The target is a polymerase beta nucleotidyltransferase domain-containing protein from Bacteroidota.

Target sequence: MTKNNFEKEKLIRYWIDRTIENYLRLIRKKYDGIEKAYLFGSYAKGKSNQDSDIDLALIFKDLDDLERFDIQVQLMLMAAQIDSRIEPHPISINDFNSGNPFVAEIQKTGIEIKYG

Starting nanobody, numbered sequentially along the chain: AVQLQASGGGFVQPGGSLRLSCAASGFTLSDYSMGWFRQAPGKEREFVSAISWSGDFTYYADSVKGRFTISRDNSKNTVYLQMNSLRAEDTATYYCAARPPGVLFFTDPSDYDYWGQGTQVTVSS

Backbone model:
């Protein structure tokens, strides 16, 4: 990697990391049941560009199926306040431990953000 | 000049406690996420603990969780590591480090831009 490309990617990485912290601080004011978060998708794999989505898995202690859609909408509205590239994915702890292909990919390639 | 000064190390018996301090000069710590790393002779530097710039997010290596507590006092431009229930395997040089705000990559030394001089912690065996 050339020096200029390395510096550009380092700045993008810092900007994404700061953006994620700001988003997580915003959502935890409304939702205290999030145990942990994962960055996954193209940014976690190092295959992102400036237009790539920031895919965040948000692992809830208690996530009722009836509430999931409303929570998804609220998380998207809050993402728009910070950075519209943020794609939040609310996941119950039971689903996260289920071993389905979607969550298995997050566990394999994601970068964990532990709360607390 | 930008400097981080780690202090508070020493000799302690197993089960004892120490508090490490990391004071900054030449910049404002409240704009940075902070980490503690340690290195025993002949080993790679390993992550110990980190705290976000806001203090809202803290991380601990599994080996120290429940025994160590990271905190920050932005009015004193200082970060602390309270180390309780010390064990012989905690013997190492402890380094504090600063990085731009964020909650990812706390454990990766390459994401930390500024490093303090180490302070020695020796737990007698």
């Amino acid at each position: 990697m050339t020096k200029n490309n390395f510096e550009k990617e380092k700045l993008i990485r810092y900007w994404i990391d700061r953006t994620i912290e700001n988003y997580l601080r915003l959502i935890r004011k409304k939702y205290d049941g999030i145990e942990k978060a994962y960055l996954f998708g193209s940014y976690a794999k190092g295959k992102s560009n400036q237009d790539s989505d920031i895919d965040l898995a948000l692992i809830f202690k208690d996530l009722d199926d009836l509430e999931r859609f409303d929570i998804q909408v609220q998380l998207m509205l809050m993402a728009a306040q910070i950075d519209s590239r943020i794609e939040p994915h609310p996941i119950s702890i039971n689903d996260f431990n289920s071993g389905n292909p979607f969550v298995a990919e997050i566990q394999k390639t994601g970068i964990e953000i532990k709360y607390g | 000049a930008v400097q981080l000064q780690a202090s508070g190390g020493g000799f302690v018996q197993p089960g004892g406690s120490l508090r490490l301090s990391c004071a900054a000069s030449g910049f404002t710590l409240s704009d940075y996420s902070m980490g503690w790393f340690r290195q025993a002779p002949g080993k790679e530097r390993e992550f110990v603990s980190a705290i976000s710039w806001s203090g809202d997010f803290t991380y601990y290596a599994d080996s120290v969780k429940g025994r160590f507590t990271i905190s920050r006092d932005n009015s004193k431009n200082t970060v602390y590591l309270q180390m309780n229930s010390l064990r012989a395997e905690d013997t190492a040089t402890y380094y504090c480090a600063a990085r731009p705000p964020g909650v990812l990559f706390f454990t990766d030394p390459s994401d930390y831009d500024y490093w303090g001089q180490g302070t020695q912690v020796t737990v007698s065996s």

Nothing here is measured: every structure and every effect on binding is a computed prediction.

Is binding impaired by W53S/F57Y/D111Y?

Prediction: Yes, severely. In the starting binder, Trp53 hydrogen-bonds to target Glu21, Phe57 rests against target Glu21, Leu24, Arg28 and Tyr115, and Asp111 pairs with target Arg13. The candidate cannot be placed reliably on the target, and no single mutation can be blamed. The starting nanobody remains the working design.

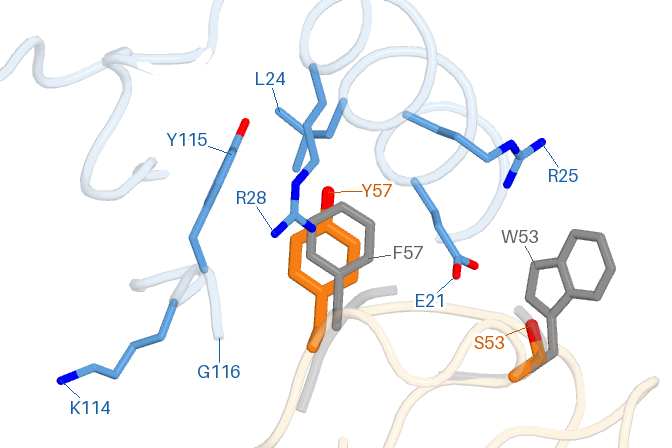
F57Y and W53S near target Glu21, Arg25 and Tyr115, with old side chains gray, new ones orange and target residues blue. Dashes in these pictures mark polar contacts in a single prediction; the discussion ignores those that don't recur across predictions.

If R99S/L104G/D113E were the only difference from the working design, would binding remain the same?

Prediction: No, it would fall sharply. Binder Arg99 and Asp113 form salt bridges with target Asp17 and Lys10, while binder Leu104 nestles among target Ile20, Leu39, Ile111 and Ile113. No dependable complex emerges, perhaps because both a positive charge and a hydrophobic anchor disappear. We discard the candidate.

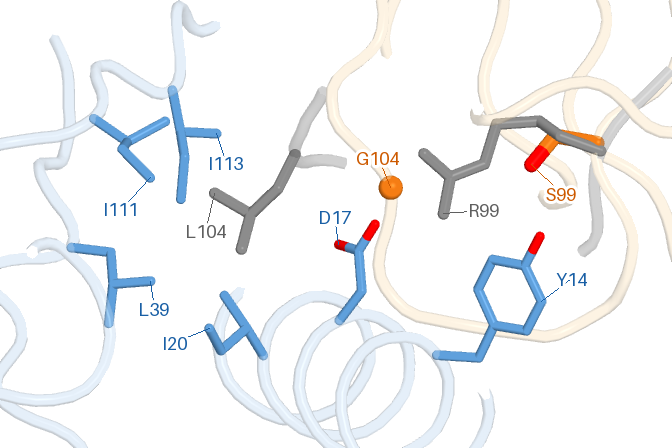
L104G and R99S, overlaid on the earlier pose, near target Asp17, Ile20 and Ile113.

How does R99N/F105Q/D113Q alter the way the binder recognises the target?

Prediction: Recognition worsens greatly. Neutral amides replace two salt-bridging residues and binder Phe105, whose ring lies against target Arg13 and Ile111. Lost charge pairing and nonpolar contact could both matter, but the candidate's position is too uncertain to tell. The working design stands.

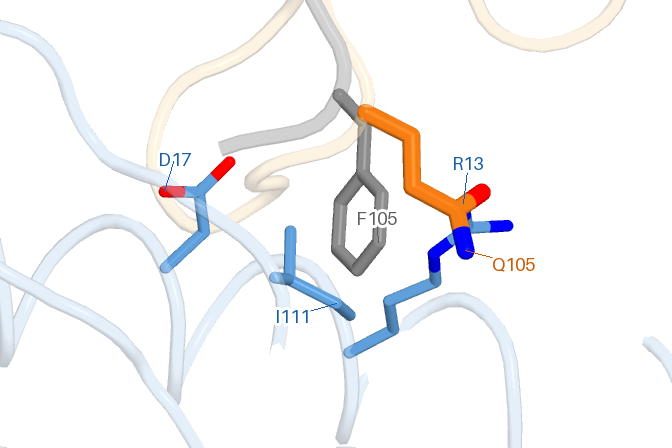
F105Q, overlaid on the earlier pose, beside target Arg13, Asp17 and Ile111.

Is Y59W/F105V/D113S expected to strengthen or weaken binding?

Prediction: To weaken it greatly. Binder Tyr59 touches target Lys114 and hydrogen-bonds to its backbone. The mutations enlarge that ring, shrink binder Phe105 and remove the carboxylate that engages target Lys10 and Tyr14. With no trustworthy bound structure, the cause stays open, and none is kept.

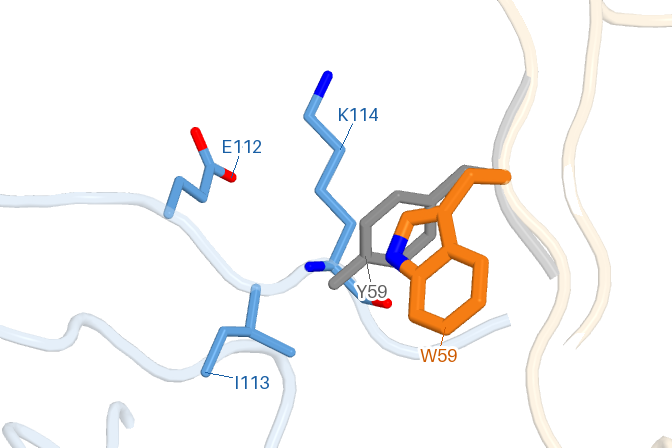
Y59W, overlaid on the earlier pose, beside target Glu112, Ile113 and Lys114.

How would you characterise the effect of P100R/V103I/F106W on binding?

Prediction: Favourable; binding improves. In the binder's CDR3 loop, Arg100 keeps proline's contact with target Tyr14 and adds a salt bridge to target Asp17. Binder Ile103 retains valine's contacts, and Trp106 hydrogen-bonds to the backbone of target Lys114, where phenylalanine has no lasting partner. Elsewhere, binder Tyr59 gains contact with target Tyr115, while binder Ser54 loses its packing against target Arg25. The three mutations enter the working design together.

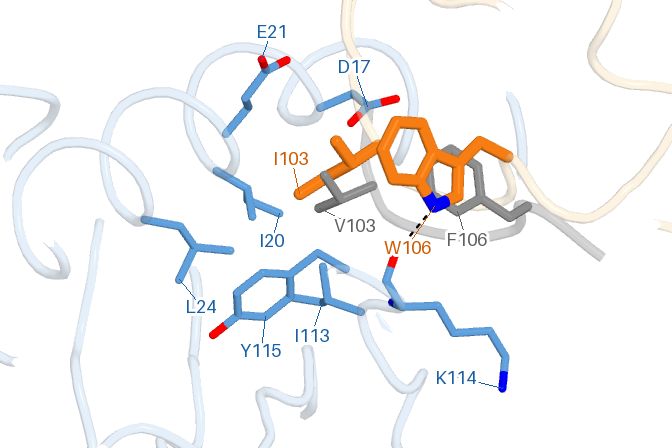
V103I and F106W near target Glu21, Ile113 and Lys114.

In what direction, if any, would T58I move binding?

Prediction: In neither; it stays about level. Binder Thr58, in CDR2, shares a backbone-to-backbone hydrogen bond with target Gly116, whereas isoleucine only grazes target Tyr115 and Gly116. That bond may therefore contribute little. We keep threonine.

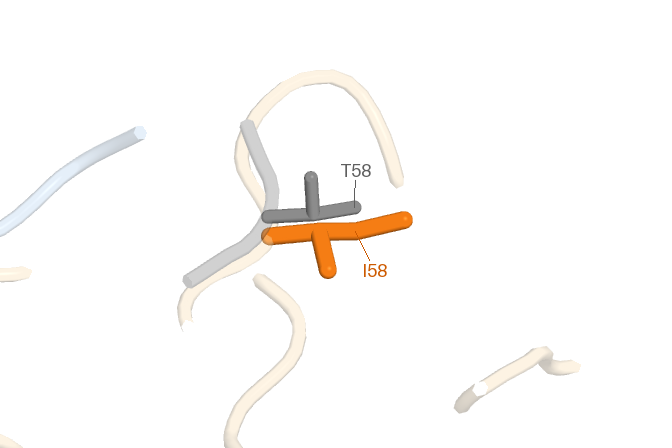
T58I, with no target residue close enough to be drawn.

Is binding impaired by I103V?

Prediction: Yes, severely. Both residues hydrogen-bond through their backbone to target Asp17 and lean on target Glu21 and Ile113. With valine, however, binder Tyr59 loses target Tyr115, binder Leu104 loses target Ile20, and binder Trp106 loses its bond to target Lys114. Isoleucine's extra carbon seems to help seat the surrounding interface. This reversal isolates Ile103 as important, and it stays.

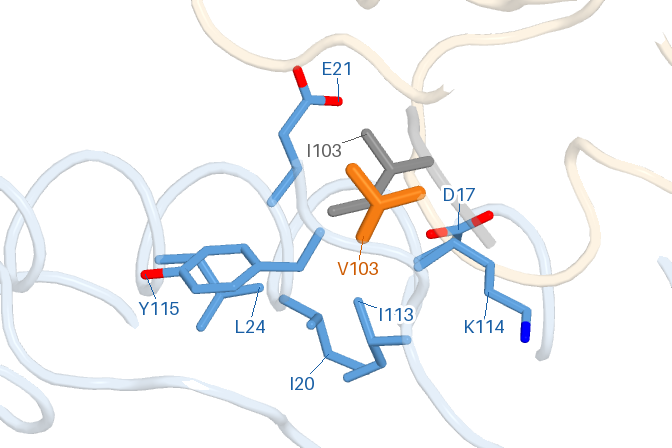
I103V among target Asp17, Ile20, Glu21 and Ile113.

If W53S/I103G/L104I were the only difference from the working design, would binding remain the same?

Prediction: No, it would drop steeply. Binder Ile103 and Leu104 together cover target Ile20, Glu21 and Ile113. Deleting one side chain and rebranching the other plausibly spoils that fit, although Trp53 changes too and the candidate has no convincing placement. We set it aside.

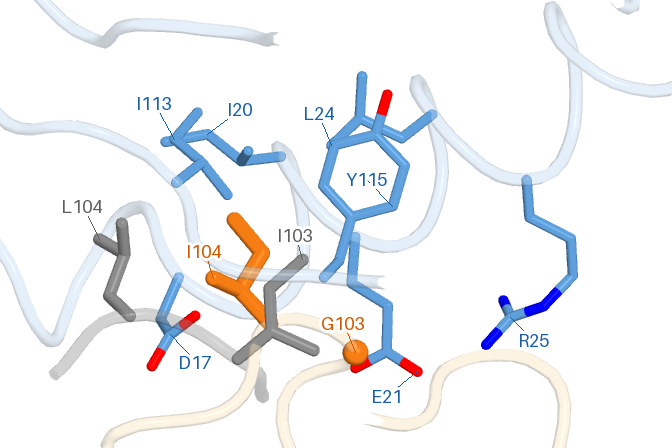
L104I and I103G, overlaid on the earlier pose, near target Asp17, Ile20 and Ile113.

How does Y59W alone alter recognition of the target?

Prediction: Recognition becomes much worse. Tryptophan still touches target Lys114 and adds a hydrogen bond to its backbone, but gives up target Tyr115. Binder Phe57, Thr58 and Leu104 also lose contacts, suggesting that the larger ring shifts the binder at a cost the new bond cannot repay. Tyr59 stays.

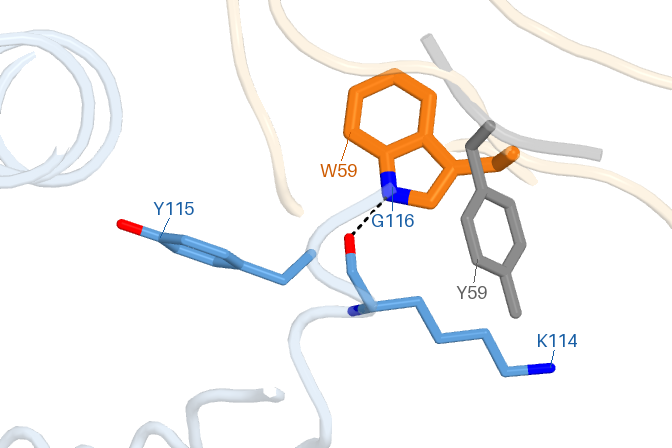
Y59W beside target Lys114, Tyr115 and Gly116.

Is P101A expected to strengthen or weaken binding?

Prediction: To strengthen it. Binder Pro101 sits against target Arg18, while alanine only brushes that residue and its helix neighbours. The contacts do not explain the gain; releasing proline's backbone constraint is one possibility. Ala101 joins the working design.

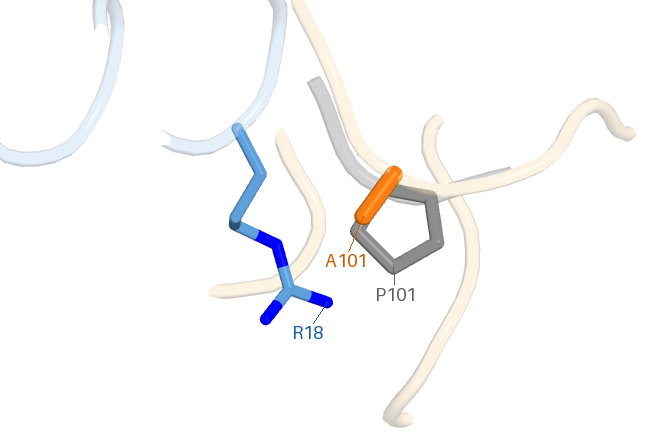
P101A beside target Arg18.

How would you characterise the effect of G102P/T107S/D108E on binding?

Prediction: Strongly unfavourable. Binder Gly102 hydrogen-bonds through its backbone to target Glu21, binder Thr107 touches target Lys114, and binder Asp108 has no steady partner. Proline lacks a backbone NH and restricts the loop, which may explain why no reliable complex appears, though the other mutations could contribute. None is adopted.

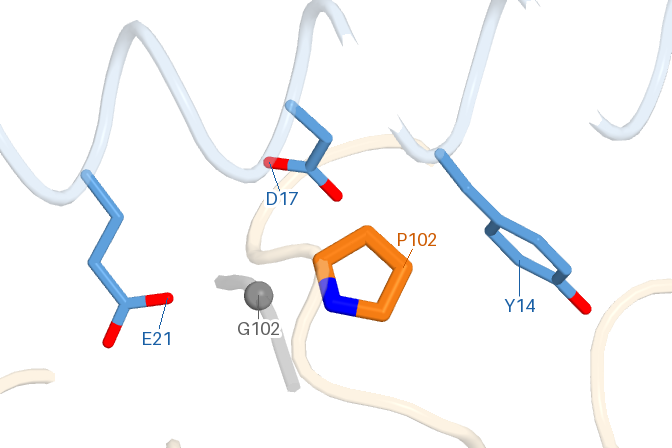
G102P near target Tyr14, Asp17 and Glu21.

In what direction, if any, would D111E move binding?

Prediction: It stays roughly put. Binder Asp111 by now has no persistent target contact. The longer glutamate reaches target Arg13 to form a salt bridge, but binder Gly102 loses its bond to target Glu21, so the changes may cancel. We retain aspartate.

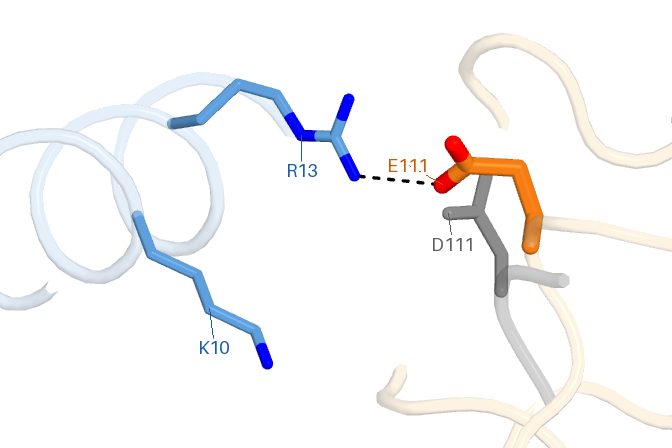
D111E near target Lys10 and Arg13.

Is binding impaired by Y59R/G102Y/W106D?

Prediction: Yes, heavily. Binder Tyr59 and Trp106, which both engage target Lys114, become charged residues, and a bulky ring replaces the glycine beside target Glu21. Lost aromatic contacts and crowding are plausible causes, but the new arrangement is unresolved. The working design is unchanged.

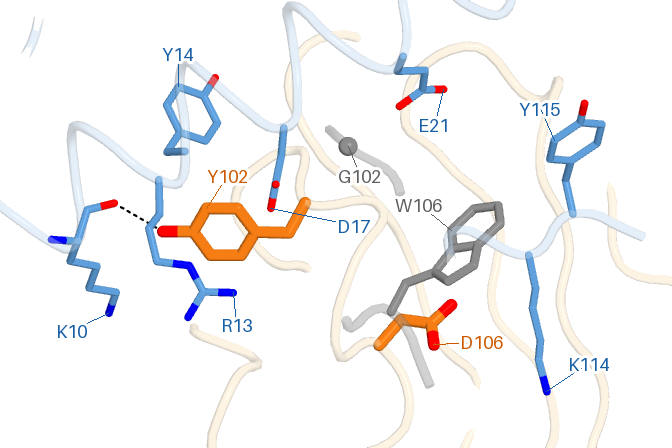
G102Y and W106D near target Asp17, Glu21 and Lys114.

If R100E/I103G/L104Y were the only difference from the working design, would binding remain the same?

Prediction: No, it would decrease greatly. Binder Arg100, lying against target Tyr14, becomes an acid that target Asp17 might repel. The binder's aliphatic pair at 103 and 104 also gives way to a gap and a large ring, probably a poor match for the target's hydrophobic patch. No credible docking results, and we drop the candidate.

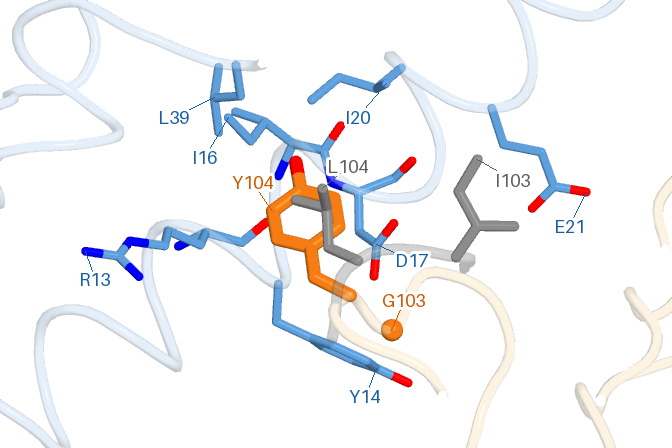
L104Y and I103G, overlaid on the earlier pose, near target Asp17, Ile20 and Leu39.

How does W53S/S54T/D111E alter recognition of the target?

Prediction: Recognition improves. Binder Ser53 gives up tryptophan's hydrogen bond to target Glu21, but binder Thr54 hydrogen-bonds to target Arg25, which Ser54 only skims. Binder Asp56 now also rests against that arginine, despite approaching the like charge of target Glu21, and binder Glu111 scarcely reaches target Arg13. A closer fit around target Arg25 may explain the gain, though no mutation earns sole credit. All three are carried forward.

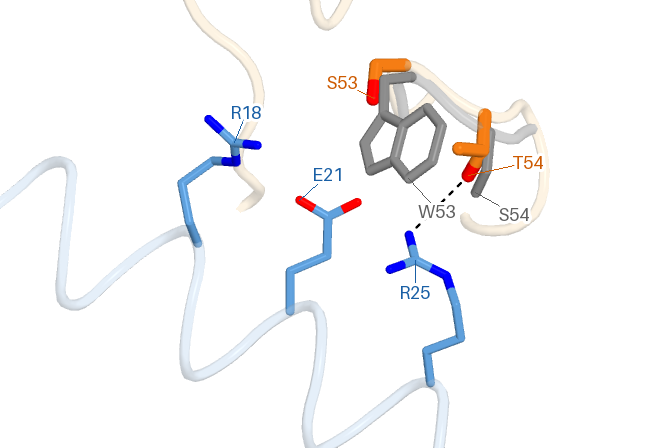
W53S and S54T near target Arg18, Glu21 and Arg25.

The best design overall carries W53S/S54T/P100R/P101A/V103I/F106W/D111E. Its interface is modelled with confidence, and it is predicted to bind far better than the starting nanobody.

Final sequence: AVQLQASGGGFVQPGGSLRLSCAASGFTLSDYSMGWFRQAPGKEREFVSAISSTGDFTYYADSVKGRFTISRDNSKNTVYLQMNSLRAEDTATYYCAARRAGILFWTDPSEYDYWGQGTQVTVSS

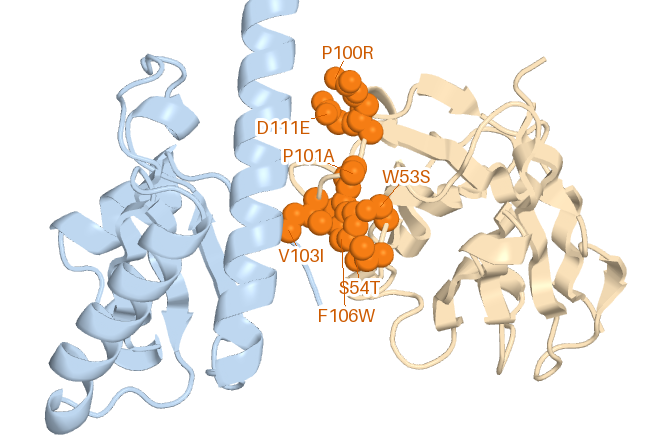
The final complex, with the target pale blue, the binder pale orange and side chains that differ from the start as orange spheres.

So what does this target want from a binder? The predictions favour a hydrophobic CDR3 centre, with Ile103, Leu104 and Phe105 covering target Ile111 and Ile113, while the loop's backbone and Arg99 engage target Asp17. They also favour aromatic Phe57 and Tyr59 on the binder against target Tyr115. The clearest binder preferences, each tested alone, are isoleucine over valine at 103, tyrosine over tryptophan at 59 and alanine over proline at 101. Binder Arg100, Trp106 and Thr54, facing target Tyr14, Lys114 and Arg25 respectively, are supported only in combinations.

The predictions disfavour combinations that strip the binder's hydrophobic centre, replace its Arg99 or Asp113, or put proline or tyrosine in place of its Gly102. An added hydrogen bond or salt bridge is no assurance of better predicted binding when contacts elsewhere are lost.